The target is a PARP-type domain-containing protein from a Candidatus Rokubacteria bacterium, possibly a single domain of it: MDTQALRILIRKKIRKKLDDGSLPHGSASTVWWSPGDGETCDACGMTITKGQLLMDGAARVGRGDWSVQFHVACFEVWNEERRTRKTA

The starting binder is a nanobody, numbered sequentially along its chain: EVQLVESGGGLVRAGGSLRLSCAASLRPSISSDYQMGWFRQDPGKEREFVAAIRWTGGSTSYPDSVKGRFTISKDNARNAVYLQMNNLKPEDTAVYYCAVLAFDRDVNDFLVYWGQGTQVTVSS

Backbone model:
């Protein structure tokens, strides 16, 4: 799957998860780069491998934080989509 | 305005060395506790993590594919990062991108900022 097709698929998954409440709409309060070590990406559901970088963070939900782990590309798409979409 | 300008790419024979530089111009809204790093990309593929450094404290990270051969370092005075690449292999051929992960108070979000990239070609 080429990069453009992969980005379209990721965006569709993220939109669905935002709409059904599986991903937070709030801004990230902290974010770090960490080396991947087999984590499951919260956006696309695929593995974040040792050759990849993990966006390790927390998004605000009320007064608490919702822990998130994303591929770098998935984080960027989530950030774009959450800013423009209403909660379902 | 945020600008990342890479330099130091070029053609080198296998076993050689190159040093990449990235000068960062960050606007005042960017939080001072940010991270910089290097990624590389072959055409049609996703960007691959190469090296990262936390600006505060200076802790570094590398994938196994470059560990021991590549070193990221920073220069606080110049607001720059460097990637020293030793014992280069043809597999290291790629466009190398500088990146910054930072909180931007004007956007009220964490963002990744990307440079334009610099070509590194390692011939056998």
């Amino acid at each position: 799957m080429d990069t453009q097709a992969l980005r379209i698929l990721i965006r569709k998954k993220i939109r669905k998860k935002l709409d059904d409440g599986s991903l937070p709409h709030g801004s990230a309060s902290t974010v770090w780069w960490s080396p991947g070590d087999g984590e499951t990406c919260d956006a696309c559901g695929m593995t974040i491998t040792k050759g990849q970088l993990l966006m390790d963070g927390a998004a605000r939900v009320g007064r608490g934080d919702w822990s998130v782990q994303f591929h770098v590309a998935c984080f960027e798409v989530w950030n774009e989509e959450r800013r423009t979409r209403k909660t379902a | 305005e945020v600008q990342l300008v890479e330099s130091g790419g070029g053609l080198v024979r296998a076993g050689g060395s190159l040093r990449l530089s990235c000068a960062a111009s960050l606007r005042p809204s960017i939080s001072s506790d940010y991270q910089m790093g290097w990624f590389r990309q072959d055409p049609g593929k996703e960007r691959e993590f190469v090296a990262a450094i936390r600006w505060t404290g200076g802790s570094t990270s590398y994938p196994d594919s470059v560990k021991g051969r590549f070193t990221i370092s920073k220069d606080n005075a110049r607001n720059a990062v460097y990637l020293q690449m030793n014992n280069l292999k043809p597999e290291d051929t790629a466009v190398y991108y500088c990146a910054v992960l930072a909180f931007d108070r004007d956007v009220n979000d964490f963002l990744v900022y990307w440079g334009q990239g610099t070509q590194v070609t390692v011939s056998s």

All structures and outcomes here are computed predictions, and none is a laboratory measurement.

The first variant combines Q35F in the binder's CDR1 with F110L in CDR3, and the calculation strongly disfavors it. In the starting design, Q35 lies against the target's W32 and W33 and hydrogen-bonds to the W33 backbone, while F110 covers target residues A28 to V31. Phenylalanine cannot make glutamine's side-chain hydrogen bond, and leucine offers less surface than a ring. Either loss could matter, but the variant has no reliable pose to examine.

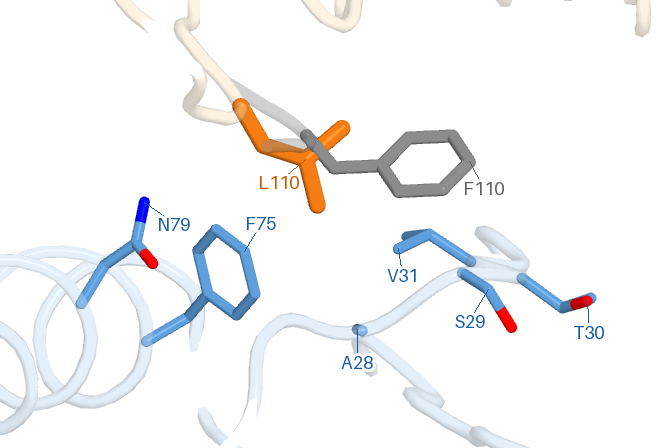
F110L near target A28 to V31, F75 and N79, with the old side chain gray, the new one orange and target residues blue. These views use one predicted model apiece and draw its polar contacts as dashes; a bond that most other predictions lack is treated as absent in the text.

The CDR3 mutation D109I is neither favored nor disfavored. The aspartate forms salt bridges with the target's helical R82 and R83, whereas isoleucine only rests against R83, and binder V112 also loses touch with target W33. The charge pairing seems dispensable, perhaps because water competes for it. The starting design is kept.

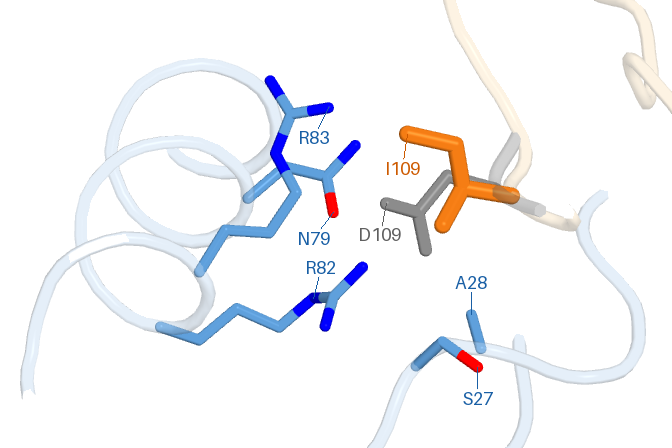
D109I with target S27, A28, N79, R82 and R83.

R54Y, in CDR2, is favored by the calculation and gives the best design so far. Arginine leans on the target's W32, while tyrosine settles against W33, and binder V112 gains contact with target F75. An uncharged aromatic ring plausibly suits this tryptophan-rich strand better than a long, flexible cation does.

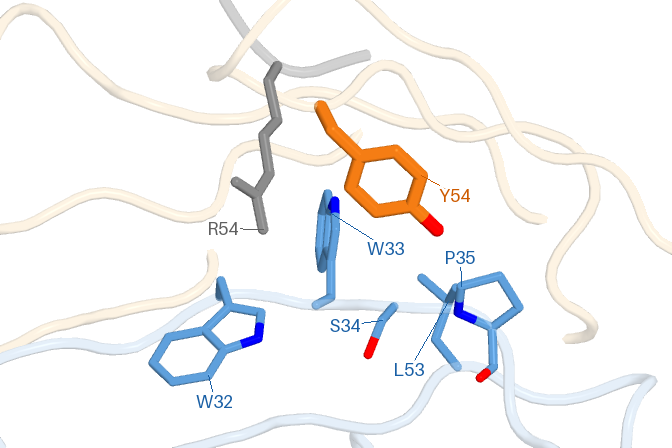
R54Y beside target W32 to P35 and L53.

Adding Y54W and F110N gives a disfavored variant. The tryptophan extends from target W33 to S34 and P35 and hydrogen-bonds to the W33 backbone. The asparagine bonds to the backbone of target A28 and still touches V31, but gives up phenylalanine's contacts with S29 and T30. Lost nonpolar cover may outweigh the new bonds, although the two mutations cannot be judged separately.

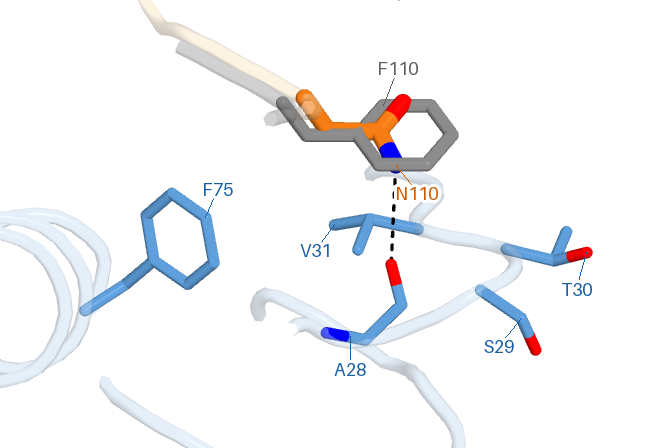
F110N with target A28 to V31 and F75.

S61A in CDR2, together with F110I, is also disfavored. Alanine touches the target's P35 just as serine does. Isoleucine keeps the backbone hydrogen bond to target N79 and the contacts with T30 and V31, exchanging S29 for A28 and F75. These contacts offer no clear reason for the decline.

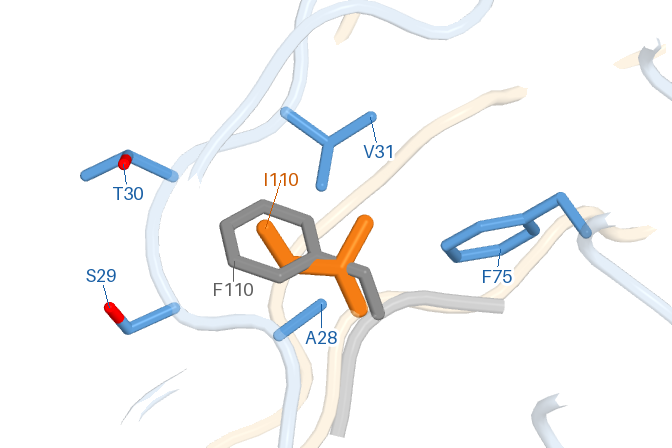
F110I with target A28 to V31 and F75.

The CDR3 pair A99L and L101Y is strongly disfavored. Binder A99 only grazes the target's W33, and L101 nestles among V31, W32, W33 and M55. In the variant, L99 presses on W33, Y101 lies against A28, V31 and F75, and the pose shifts. Binder Q35 loses target W32, and F110 loses T30 and V31. The larger side chains probably do not fit the original arrangement.

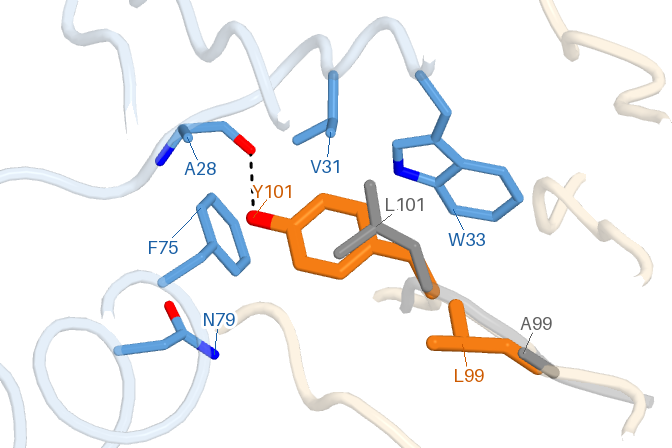
L101Y and A99L with target A28, V31, W33, F75 and N79, the old binder overlaid on the new pose.

With D109E and V112I, both in CDR3, the calculation shows no real preference. Glutamate retains aspartate's hydrogen bond to target S27 and its salt bridge to R82, but merely touches R83. Isoleucine extends valine's contact with target F75 to M55 and E76. The effects may be small or may cancel, and the R54Y design remains the best so far.

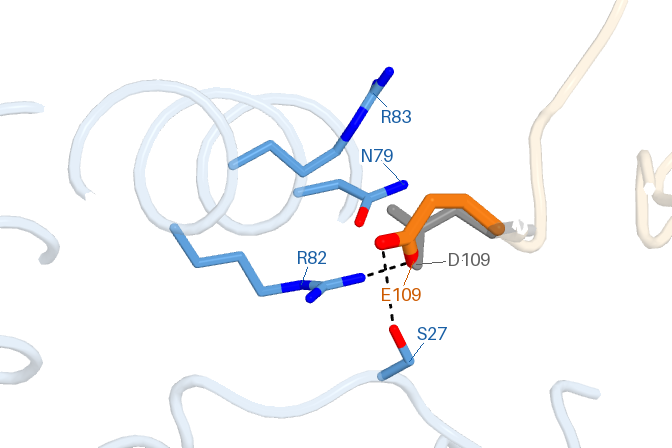
D109E with target S27, N79, R82 and R83.

The next variant carries A52I in CDR2 and F103Y in CDR3. It is favored, and both mutations are carried forward. Where alanine scarcely reaches the target's W33, isoleucine packs against both W33 and L53. Binder F49 gains target G51, though Y54 loses its packing on W33. Neither residue at position 103 makes steady contact with the target, so filling nonpolar space at 52 is the likelier explanation, though it is not tested alone.

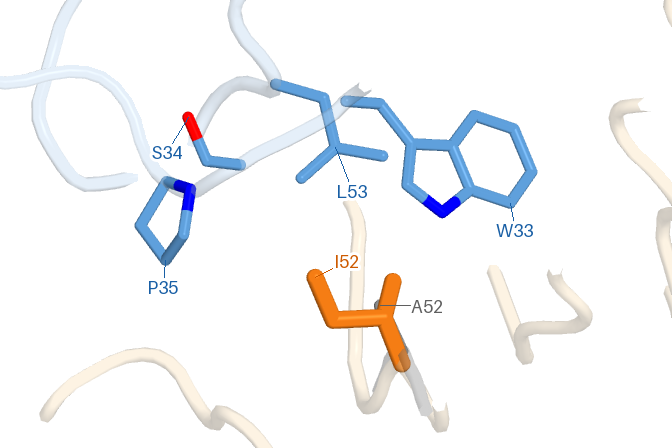
A52I with target W33, S34, P35 and L53.

The calculation strongly disfavors A99R combined with F110L, and finds no dependable pose. Arginine puts a long, charged side chain where alanine sits just beside the target's W33, and leucine replaces the ring covering target S29 to V31. Both variants containing F110L have lost their pose, but each has a second mutation that could be responsible.

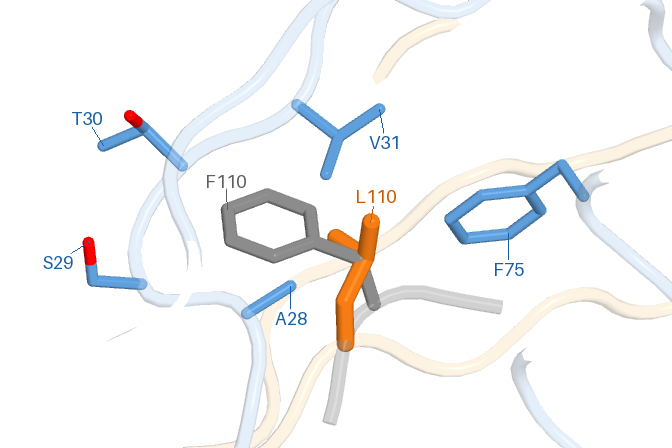
F110L with target A28 to V31 and F75.

Q35A on its own is disfavored. Glutamine spans the target's W32 and W33, whereas alanine reaches only W33. This CDR1 position appears to need a side chain long enough to meet both tryptophans.

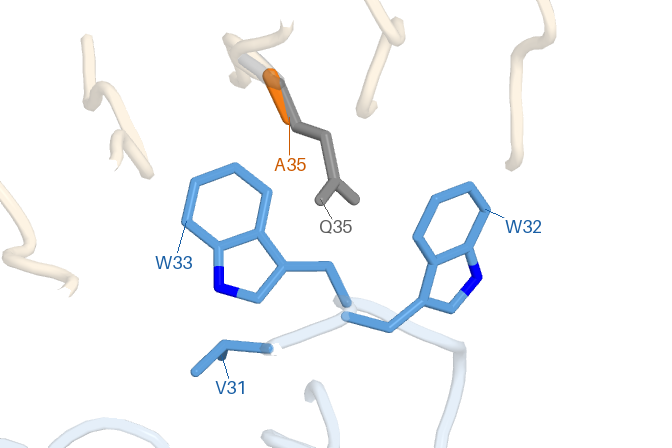
Q35A beside target V31, W32 and W33.

Pairing D109E with F110V leaves the outcome about level, and neither is kept. Glutamate preserves the salt bridges to target R82 and R83 and hydrogen-bonds to N79 in place of S27. Valine covers target A28, T30 and V31, and its backbone bonds to A28 instead of N79. Binder Y103 now reaches target S29 and R60, while L101 loses M55. A ring at 110 is therefore not essential in this setting, perhaps because neighboring residues compensate.

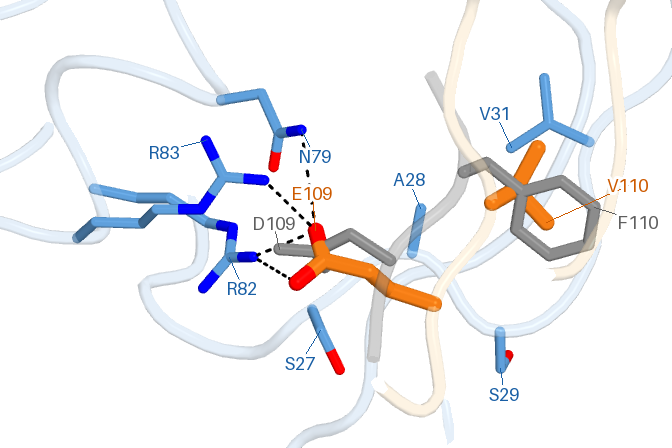
F110V and D109E with target S27, A28, S29, V31, N79, R82 and R83.

I52A with F110A is disfavored by the calculation. Back at alanine, position 52 touches target L53 but no longer W33, and binder Y54 loses a hydrogen bond to the W33 backbone. A110 makes backbone hydrogen bonds to target A28 and N79 and touches V31, but leaves S29 and T30. Both mutations remove nonpolar surface, which the backbone bonds apparently cannot make up for.

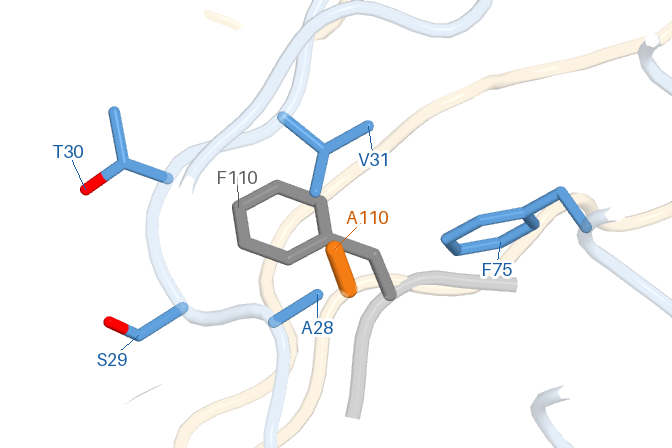
F110A with target A28 to V31 and F75.

The single CDR3 mutation L101Q is disfavored as well. Glutamine holds on to the target's W33 and M55 but loses leucine's contacts with V31 and W32, and several contacts elsewhere loosen, including that of binder V112 with target F75. A polar amide is probably a poor match for this hydrophobic patch.

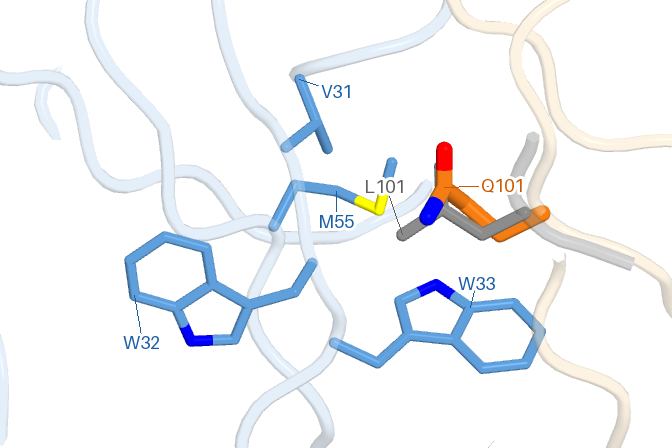
L101Q among target V31, W32, W33 and M55.

M36E in CDR1, made with A99Y, is strongly disfavored. Position 36 hardly touches the target's W33 before or after, while tyrosine at 99 packs against it. Crowding is plausible, since every variant that enlarges A99 fares badly. However, residue 36 usually points into a nanobody's core, where a charge could also be costly.

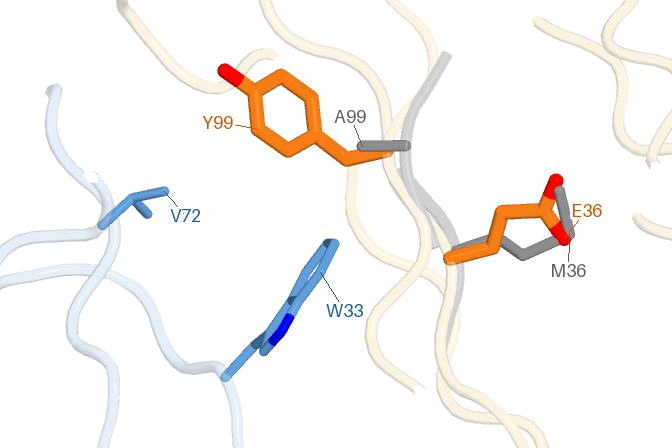
A99Y and M36E with target W33 and V72.

For G37M alone, in CDR1, the outcome is strongly unfavorable. Glycine makes only marginal contact with the target's W33, and methionine packs against W33 and L53. Although that looks like added hydrophobic contact, the side chain probably takes up room that W33 needs to sit close to the binder.

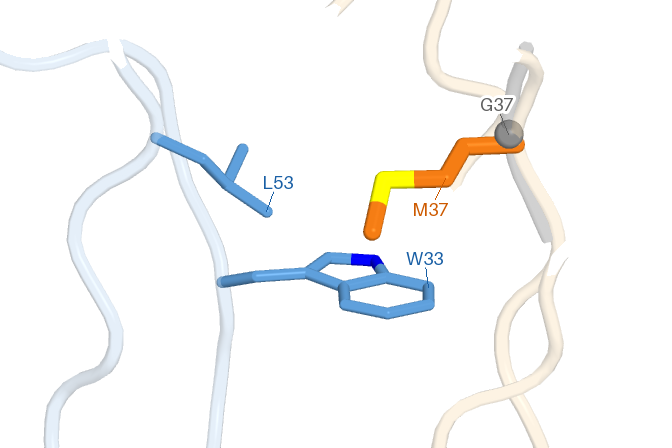
G37M with target W33 and L53.

The calculation favors S61N together with V112I, and this variant becomes the best design so far. Asparagine touches the target's P35, as serine does. Isoleucine keeps valine's contacts with target W33 and F75 and adds M55 and E76, while binder Q35 gains a hydrogen bond to the backbone of target V31. Fuller packing between strand and helix may help, but V112I brought no gain alongside D109E, so it cannot take sole credit.

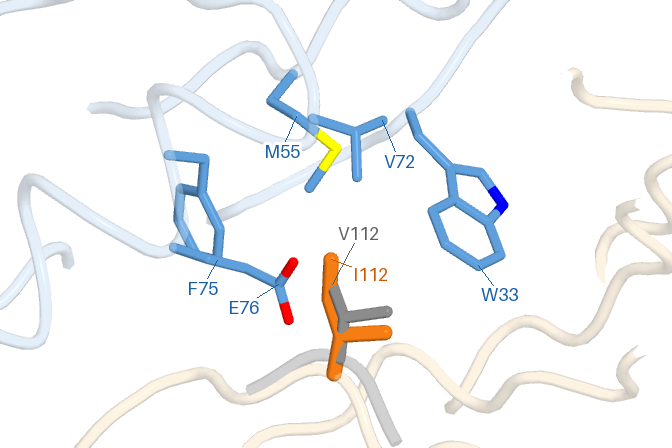
V112I with target W33, M55, V72, F75 and E76.

G37I is strongly disfavored. Like methionine, isoleucine packs on the target's W33 and L53, where glycine leaves room. Binder I52 loses its contact with W33, and binder N108 its backbone hydrogen bond to target S27. Flexible and branched side chains give the same result here, which points to bulk itself as the problem.

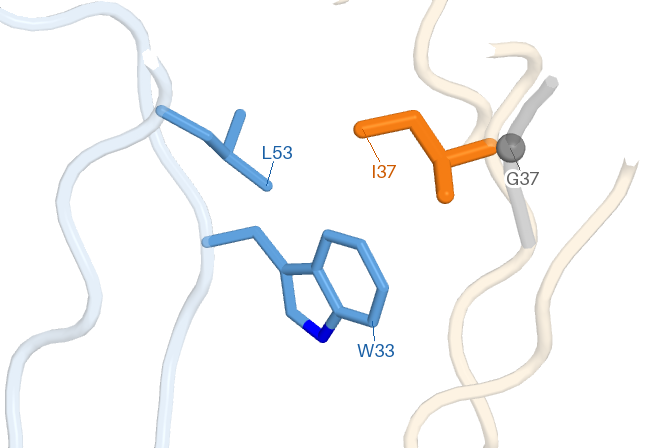
G37I with target W33 and L53.

The best design overall carries A52I, R54Y, S61N, F103Y and V112I. The calculation strongly favors it over the starting nanobody and models its interface with confidence.

Its sequence is: EVQLVESGGGLVRAGGSLRLSCAASLRPSISSDYQMGWFRQDPGKEREFVAIIYWTGGSTNYPDSVKGRFTISKDNARNAVYLQMNNLKPEDTAVYYCAVLAYDRDVNDFLIYWGQGTQVTVSS

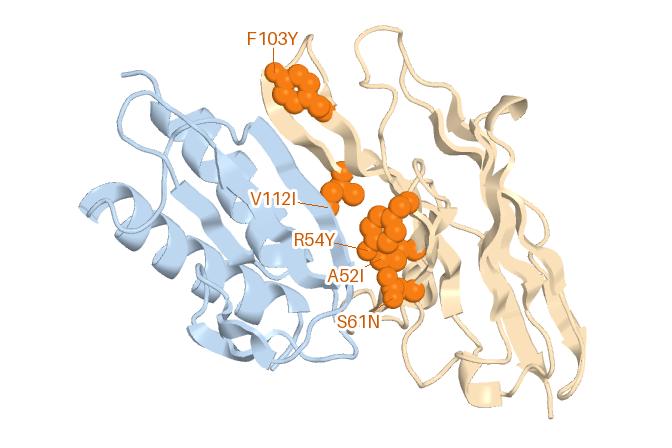
The whole final complex, with the target pale blue, the binder pale orange and side chains that differ from the start as orange spheres.

The predictions favor a binder that surrounds the target's W33 and covers the neighboring V31, W32, L53 and M55. On the binder, that means leucine at 101, a glutamine at 35 that reaches both tryptophans and bonds to the strand backbone, and tyrosine rather than arginine at 54. Medium-sized aliphatic residues at 52 and 112 appear helpful, though each comes with a partner mutation. The framework completes the surface, with F39 on target W33 and L53, F49 on P35 and G51 to L53, and W114 on V72 and E76.

Along target A28 to V31, phenylalanine at binder position 110 is the best-supported choice, although valine is tolerated alongside D109E. Position 109 can pair with target R82 and R83, but its charge appears optional. The predictions argue against a polar residue at 101, a shortened one at 35, and above all added bulk at G37 and probably A99, where small residues seem to leave the space that the target's W33 needs.